Nanobody swaps against ribosome-binding factor A

A loop leucine, flanked along the chain by serines and an aspartate, was the landmark of this site on ribosome-binding factor A. Nearby lay a threonine-bearing strand, a helix with polar and charged side chains, and a second loop carrying a valine.

Target: MAQHYRVGRLEQEIEREVNDILLKRVRDPRVAGVTITGVTVTGDLQQATIYYSILSDKASDGEKTAAGLAKATGLIRSELGSRLSIYKTPELTFERDNSVQYGSRIDELINNLKRQD

Starting nanobody: QVQLQESGGGLVQAGGSLRLSCAASGSLSSNFFMGWYRQAPGKQREFVAISSRTKPFYAGSVKGRFTISRDNAKNTVYLQMNSLEPEDTAVYYCNVYQRREHYWGQGTQVTVSA

Predicted complex (target, then binder):
């Protein structure tokens, strides 16, 4: 089925499906604690940023999880493509979300710092 | 919209215990966090505890004294607060985090007297 998704609907579908793929298809223990906290997709539907959290204050846990997700990206994208009804699956980039344990003011400060970089 | 209903605040003597609860309803994602923040008079709102559907995480100042638990079937979070101290006095806010946004309850007052 060819389709023209609204960006928001695609973001919600990717969020749901990637969480399921991480739970059911990815066996790397480094990603076992990952929870997807949001997805943004570019307007051309070609790129998706997948935000995740691991609820850990250890820097080594963050590095292990980033490495595990990087290694699993191809599998995740392939599984995602079989589940979405779109012609071309977006490229996936994983970005850690540190805002789960902070209020919305802290989220705003973090986002401003990223924008200045 | 996310709606949050808190209960369980009150006045307690130092060393005592309270249990807060909060029920979430509305447009909840499949992967949302629930937790608690607090704000003492004249201070910024600060993180207390949060839980994914399965895993808790605590601020250092409350580890060992506070326990967060979650009933996923009822979308309800609890905060068991033991060994309370006067510096725990604050308005405690229920929090939902989903889709990169925080949602807040109205707050419940916890007052710990010496």
């Amino acid at each position: 089925m060819a389709q023209h998704y609204r960006v928001g609907r695609l973001e919600q579908e990717i969020e749901r499906e990637v969480n399921d793929i991480l739970l059911k298809r990815v066996r790397d223990p480094r990603v076992a604690g990952v929870t997807i906290t949001g997805v943004t997709v570019t307007g051309d539907l070609q790129q998706a940023t997948i935000y995740y959290s691991i609820l850990s204050d250890k820097a080594s846990d963050g590095e292990k999880t980033a490495a595990g997700l990087a290694k699993a990206t191809g599998l995740i994208r392939s599984e995602l493509g079989s589940r979405l009804s779109i012609y071309k699956t977006p490229e996936l980039t994983f970005e850690r979300d540190n805002s789960v344990q902070y209020g919305s003011r802290i989220d705003e400060l973090i986002n401003n710092l990223k924008r200045q970089d | 919209q996310v709606q949050l209903q808190e209960s369980g605040g009150g006045l307690v003597q130092a060393g005592g215990s309270l249990r807060l609860s909060c029920a979430a309803s509305g447009s909840l994602s499949s992967n949302f966090f629930m937790g608690w923040y607090r704000q003492a008079p004249g201070k910024q709102r600060e993180f207390v505890a949060i839980s994914s559907r399965t895993k808790p995480f605590y601020a250092g100042s409350v580890k060992g004294r506070f326990t967060i638990s979650r009933d996923n079937a009822k979308n309800t979070v609890y905060l068991q607060m033991n060994s309370l101290e006067p510096e725990d006095t604050a308005v405690y806010y229920c929090n939902v985090y989903q889709r990169r946004e925080h949602y807040w309850g109205q707050g419940t007052q916890v007052t710990v007297s010496a």

Every structure and outcome here came from computational prediction, and none from an experiment. Residues are numbered sequentially along each chain, without an antibody numbering scheme. All swaps were in the nanobody, and each mutant was compared with the parent, the best design up to that point.

At the start, the nanobody's Phe33 in CDR1 and Phe57 in CDR2 both lay against the target's Leu55. In CDR3, Arg99 and Arg100 made backbone-to-backbone hydrogen bonds with the target's strand at Thr37, while Tyr97 reached the target's Asp97 and Val100.

1. With isoleucine in place of Asn31 and tryptophan in place of Phe33, both in CDR1, predicted binding was reduced. Asn31 had rested on the target's Asn19, and Phe33 on its Thr35, Thr37, Leu55 and Val100. The mutant could not be placed reliably. Tryptophan may have been too bulky for that space, though the isoleucine could also have contributed.

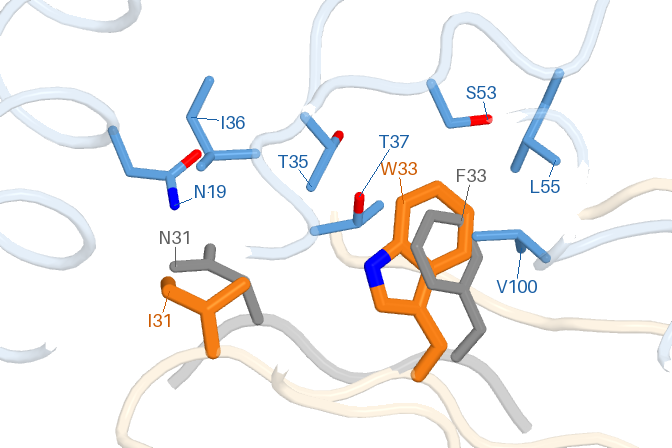
Tryptophan for Phe33 and isoleucine for Asn31 near the target's Asn19, Thr35 and Leu55, with old side chains gray, new ones orange and target residues blue. These views use one predicted model apiece and draw its polar contacts as dashes; some don't hold up in repeat predictions, and the text doesn't count them.

2. Leucine in place of Phe57 and asparagine in place of Tyr97 sent computed binding sharply down. Phe57 had covered the target's Leu55, Asp57 and Gln101, while Tyr97 had lain across its Thr37 and Val100 and hydrogen-bonded to its Asp97. No dependable pose emerged. Asparagine is polar like tyrosine's hydroxyl, but probably too short to substitute for it.

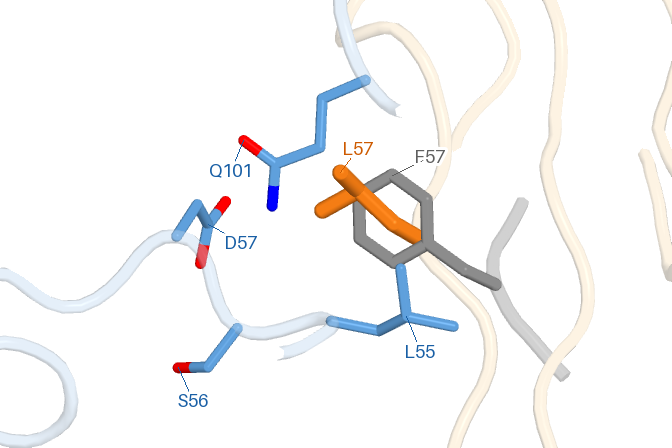
Leucine for Phe57, beside the target's Leu55, Asp57 and Gln101.

3. A mutant with tyrosine in place of both Phe33 and Arg100 was much less likely to bind, by the model. Arg100 had paired with the target's strand and leaned on its Gly38 and Tyr51. Without a settled pose, I could not tell whether the trouble was a hydroxyl crowded in at position 33 or the loss of the flexible arginine.

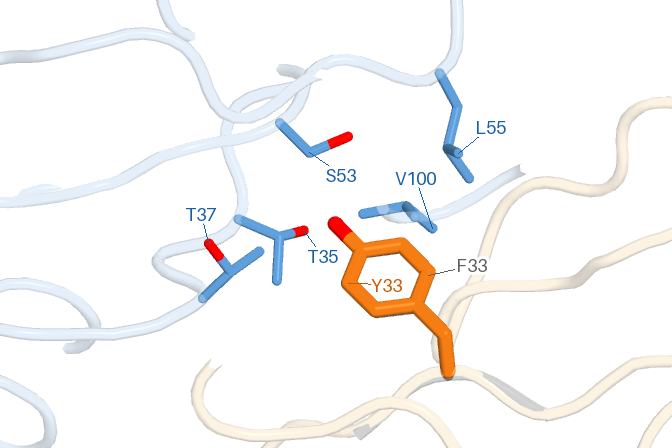
Tyrosine for Phe33, laid onto the parent's pose near the target's Thr35, Thr37, Leu55 and Val100.

4. Serine in place of Asn31, leucine in place of Phe57 and phenylalanine in place of Tyr97 were together predicted to be deleterious. Phenylalanine kept the ring but lacked the hydroxyl needed for a side-chain hydrogen bond to the target's Asp97. That was a plausible cost, although three swaps and an uncertain pose left the cause open.

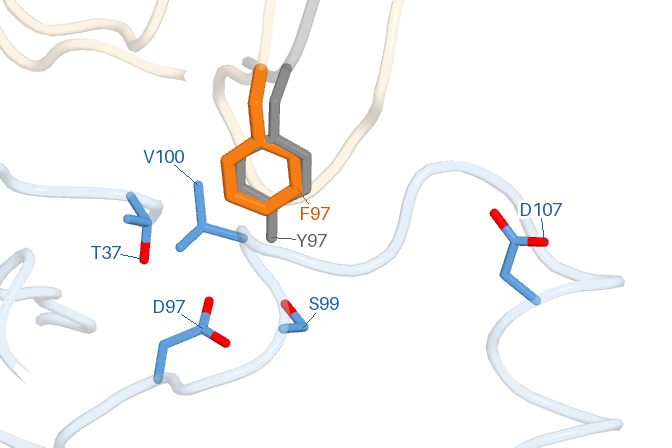
Phenylalanine for Tyr97, near the target's Thr37, Asp97 and Val100.

5. Asparagine in place of His102, a lone swap in CDR3, was expected to hurt. The histidine had hydrogen-bonded to the backbone of the target's Ser99. Asparagine can make such bonds too, but with different reach and no ring. The mutant gave no trustworthy pose, so the contacts did not explain the loss.

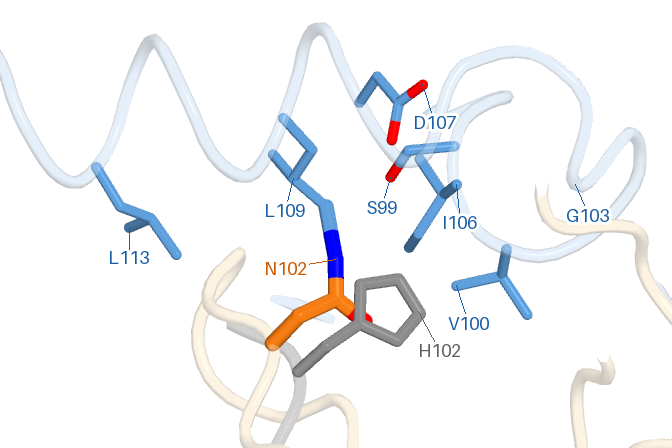
Asparagine for His102, near the target's Ser99, Val100 and Gly103.

6. Threonine in place of Glu101, next door, left predicted binding essentially unchanged. Neither side chain touched the target consistently, which probably explained the indifference. The nanobody's His102 picked up contact with the target's Val100, but the parent was kept.

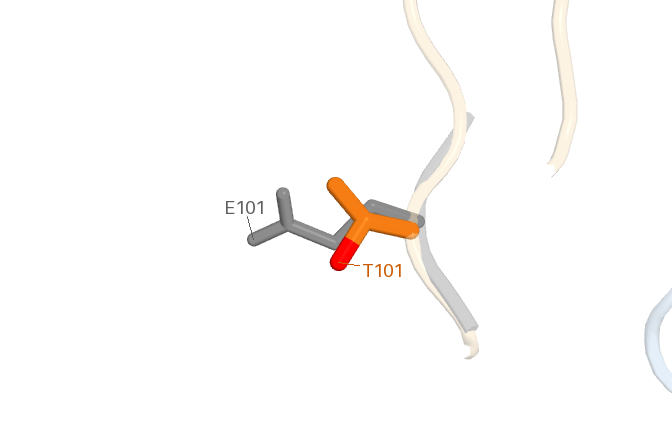
Threonine for Glu101, with no target residue close enough to be drawn.

7. Glutamine in place of Phe57, isoleucine in place of Arg99 and lysine in place of Arg100 greatly reduced predicted binding. Arg99 had lain against the target's helix at Gln12 and formed a salt bridge with its Glu15, which isoleucine cannot do. That made it a suspect, but the swaps came together and the pose was unresolved.

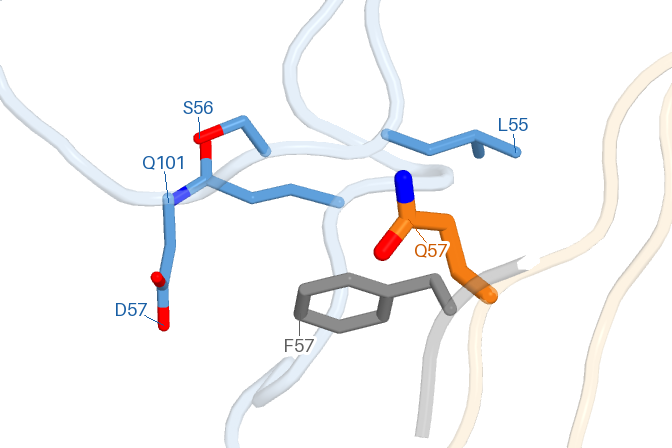
Glutamine for Phe57, beside the target's Leu55, Asp57 and Gln101.

8. With valine in place of Ile50 and phenylalanine in place of Ser52, both in CDR2, computed binding went down. Valine still met the target's Val100, as isoleucine had. Ser52 had only grazed the target's Leu55, whereas the new ring settled on its Thr35, and the nanobody's Tyr37 gained a hydrogen bond to the backbone of the target's Val100. These added contacts offered no explanation for the decline.

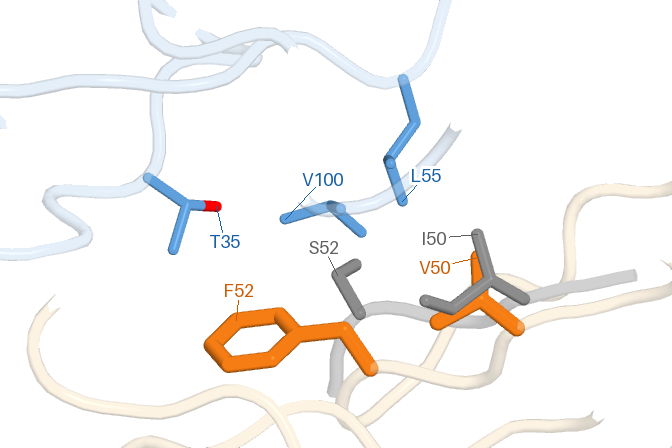
Valine for Ile50 and phenylalanine for Ser52, near the target's Thr35, Leu55 and Val100.

9. Valine in place of Asn31 and lysine in place of Phe57 improved predicted binding. Valine stayed on the target's Asn19. Lysine preserved the ring's packing against the target's Leu55 and Gln101, while adding a salt bridge to its Asp57 and hydrogen bonds to Gln101 and the Leu55 backbone. I inferred that this edge of the loop suited a hydrogen-bond donor, though neither swap was tested alone. The nanobody's Ser29 also gained a bond to the target's Glu15. This mutant became the parent.

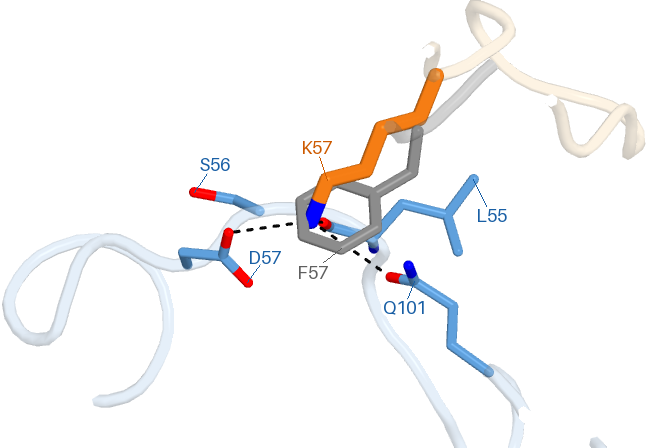
Lysine for Phe57, beside the target's Leu55, Asp57 and Gln101.

10. Serine in place of Val31, leucine in place of Phe33 and glutamine in place of Lys55 in CDR2 were predicted to be beneficial. The pose shifted, and position 31 left the target's Asn19 to pack against its Ile36 and hydrogen-bond to that residue's backbone. Leucine held the target's Thr35, Leu55 and Val100 but gave up Thr37 and Ser53. Glutamine, like the lysine, only brushed the target. Smaller side chains may have let CDR1 settle against the strand, offsetting the backbone bonds lost by the nanobody's Lys57 and His102. All three swaps were carried forward.

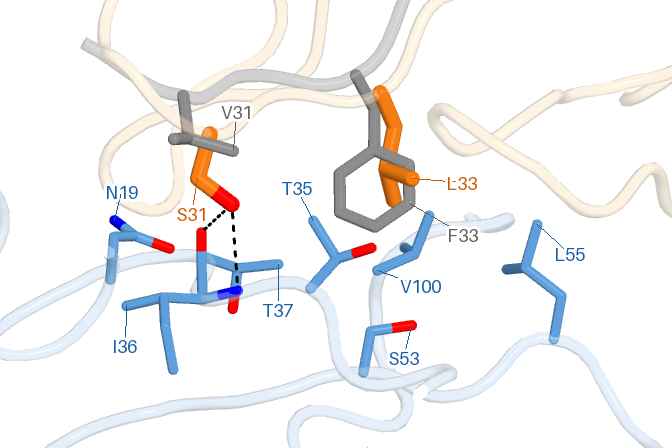
Leucine for Phe33 and serine for Val31, near the target's Asn19, Thr35, Ile36 and Leu55.

11. Isoleucine in place of Ser52 and lysine in place of Tyr97 made the nanobody far less likely to bind, by the model. The serine had scarcely touched the target, whereas the tyrosine had packed on its Thr37 and Val100 and bonded to its Asp97. Lysine might have paired with that aspartate, but offered no flat ring for packing. No reliable pose was available to test this reading or clear the isoleucine.

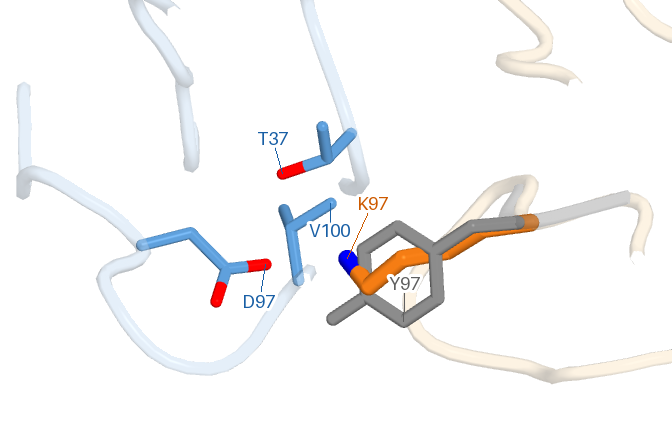
Lysine for Tyr97, laid onto the parent's pose near the target's Thr37, Asp97 and Val100.

12. Glycine in place of Ser29 in CDR1 raised computed binding. The serine's hydrogen bond to the target's Glu15 disappeared, but the neighboring Ser30 now used its backbone to bond with the target's Glu15 and Asn19, and also packed on its Arg16. Glycine's flexibility probably let the loop lie better along the helix. The nanobody's Leu33 slipped off the target's Leu55, yet the swap was retained.

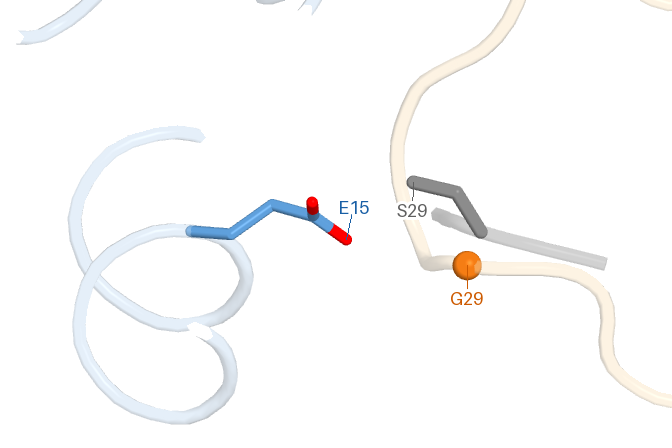
Glycine for Ser29, near the target's Glu15.

13. Alanine in place of Pro56 and asparagine in place of Lys57 were expected to help. Position 56 remained at the fringe of the interface. Asparagine traded lysine's packing and salt bridge for hydrogen bonds to the target's Asp57 and Leu55 backbone. The nanobody's Ser52 and Gln55 closed onto that leucine, with Gln55 also bonding to its backbone. Either removing the rigid proline or shortening position 57 could have allowed the closer fit. This mutant became the parent.

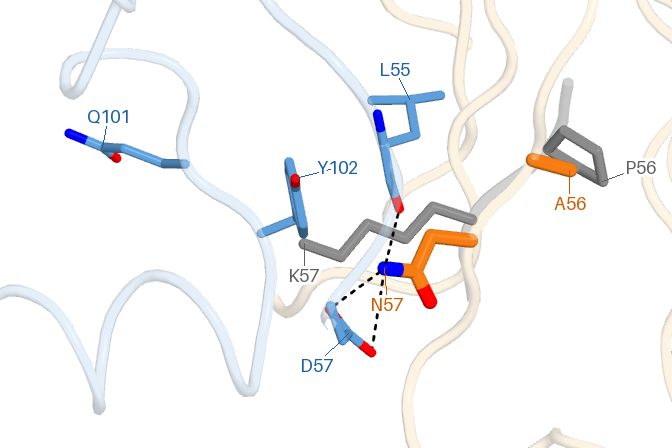
Asparagine for Lys57 and alanine for Pro56, near the target's Leu55, Asp57 and Tyr102.

14. With tyrosine in place of Ser31, valine in place of Leu33 and arginine in place of Asn57, predicted binding fell steeply. Tyrosine abandoned the target's Ile36 for its Asn19 and Asp20, and the shorter valine missed its Leu55. Arginine kept the backbone bond to Leu55 and made a salt bridge with the target's Asp57, but the nanobody's Gln55 lost its hold, and Ser30 lost its bond to the target's Asn19. The new contacts apparently did not repay the old ones.

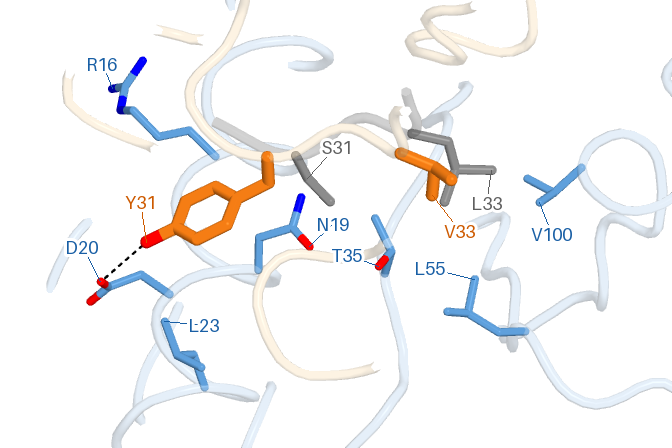
Tyrosine for Ser31 and valine for Leu33, near the target's Asn19, Asp20, Thr35 and Val100.

15. Glycine in place of Ser30 and aspartate in place of Asn57 were predicted to be strongly deleterious. Position 30 kept its backbone bond to the target's Asn19 but lost the one to Glu15. The new aspartate lost both of asparagine's hydrogen bonds and rested on the target's Tyr102 instead. A carboxylate cannot donate those bonds, and was probably repelled by the target's own Asp57.

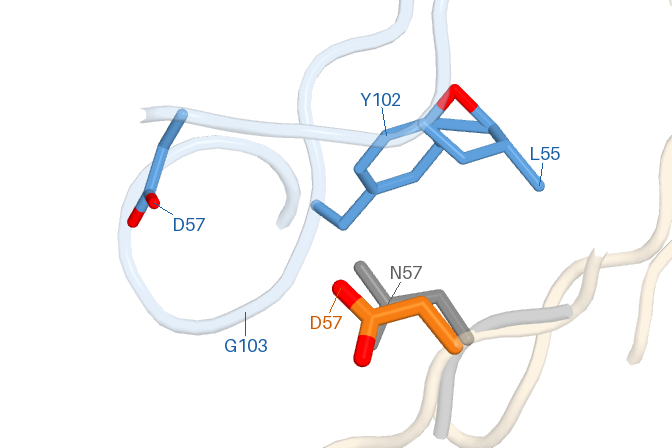
Aspartate for Asn57, near the target's Leu55, Asp57 and Tyr102.

16. Asparagine in place of Ser31 and lysine in place of Gln55, both returns to starting residues, greatly lowered computed binding. Position 31 moved from the target's Ile36 back to its Asn19, and lysine merely skimmed the Gly33 and Leu55 that glutamine had engaged. The nanobody's Ser30, Ser52 and Asn57 also lost contacts, suggesting that both loops had loosened.

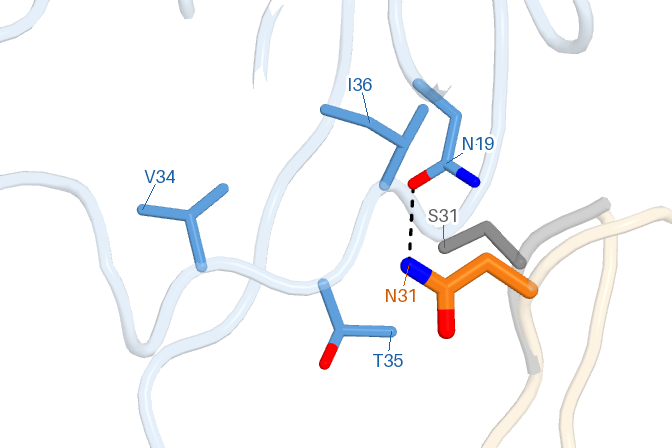
Asparagine for Ser31, near the target's Asn19, Thr35 and Ile36.

17. Glycine in place of Ser30, this time with asparagine in place of Ser52, was expected to hurt. Asparagine stayed on the target's Leu55 and added a bond to its Gly33 backbone, but the nanobody's Gln55 came away from Leu55, perhaps crowded out. As in mutant 15, the bond from position 30 to the target's Glu15 vanished, along with Arg99's packing on the target's Gln12, which hinted that the glycine carried its own cost.

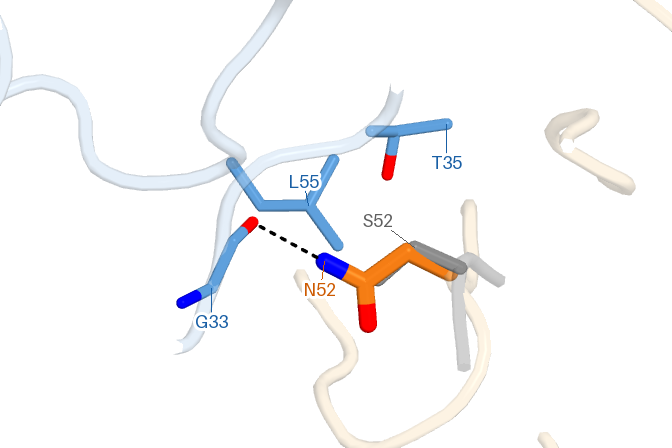
Asparagine for Ser52, near the target's Gly33, Thr35 and Leu55.

18. Asparagine in place of Leu33 and leucine in place of Arg99 cut predicted binding severely. Asparagine bonded to the target's Thr35 and Ser53 but let go of the hydrophobic Leu55 and Val100. Leucine at position 99 preserved the backbone pairing with the target's Thr37 while losing the Glu15 salt bridge and the packing on the helix. Each swap seemed to put the wrong chemistry in its place, though their costs could not be separated.

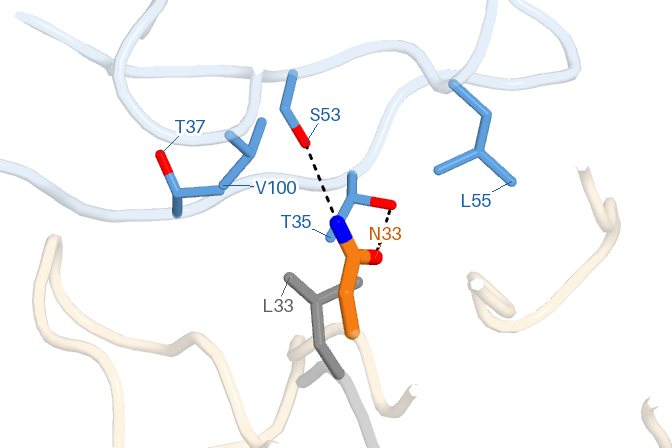
Asparagine for Leu33, near the target's Thr35, Ser53, Leu55 and Val100.

19. With asparagine in place of Gly29, the nanobody was less likely to bind, by the model. Asparagine bonded to the target's Glu15, as serine once had, but Ser30 lost its bond to the target's Asn19 and Ser31 its packing on the target's Ile36. A side chain here apparently gained its own contact at its neighbors' expense.

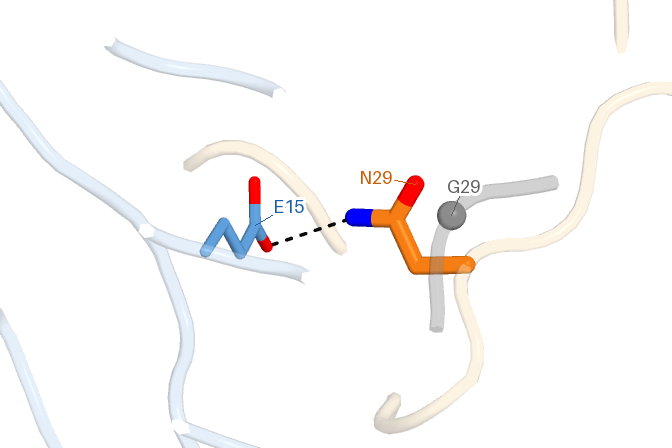
Asparagine for Gly29, near the target's Glu15.

The best design overall was mutant 13, carrying Gly29, Ser31, Leu33, Gln55, Ala56 and Asn57. Its modelled interface was confident, and its predicted binding was far better than the starting nanobody's.

Final nanobody: QVQLQESGGGLVQAGGSLRLSCAASGSLGSSFLMGWYRQAPGKQREFVAISSRTQANYAGSVKGRFTISRDNAKNTVYLQMNSLEPEDTAVYYCNVYQRREHYWGQGTQVTVSA

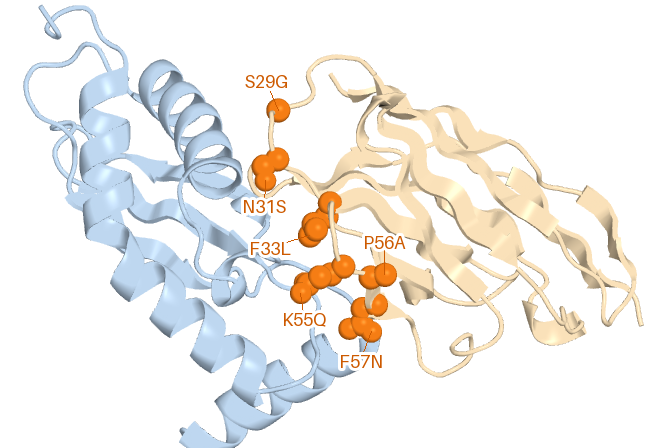
The final complex, with the target pale blue, the nanobody pale orange and side chains that differ from the start as orange spheres.

The predictions favored a binder that engaged the target's backbone around a compact hydrophobic center. In CDR3 that meant keeping Arg99 and Arg100 paired with the target's Thr37, Arg99's positive charge at the target's Glu15, and Tyr97's ring and hydroxyl against the target's Val100 and Asp97. In CDR1 it meant glycine at 29, serine at 30 along the helix, a small hydrogen-bonding residue at 31 for the target's Ile36, and leucine at 33 between the target's Thr35, Leu55 and Val100. In CDR2, Ile50 and Ser52 packed on the target's Leu55, while neutral amides at 55 and 57 bonded to its backbone, the latter also to the target's Asp57.

The predictions argued against a polar side chain replacing Gly29, larger rings or polar residues at 33, an acid at 57, and replacing Ser30, Ser52, Tyr97 or Arg99. Only the lesson at position 29 rested on single swaps, so the rest remained inferences from combinations.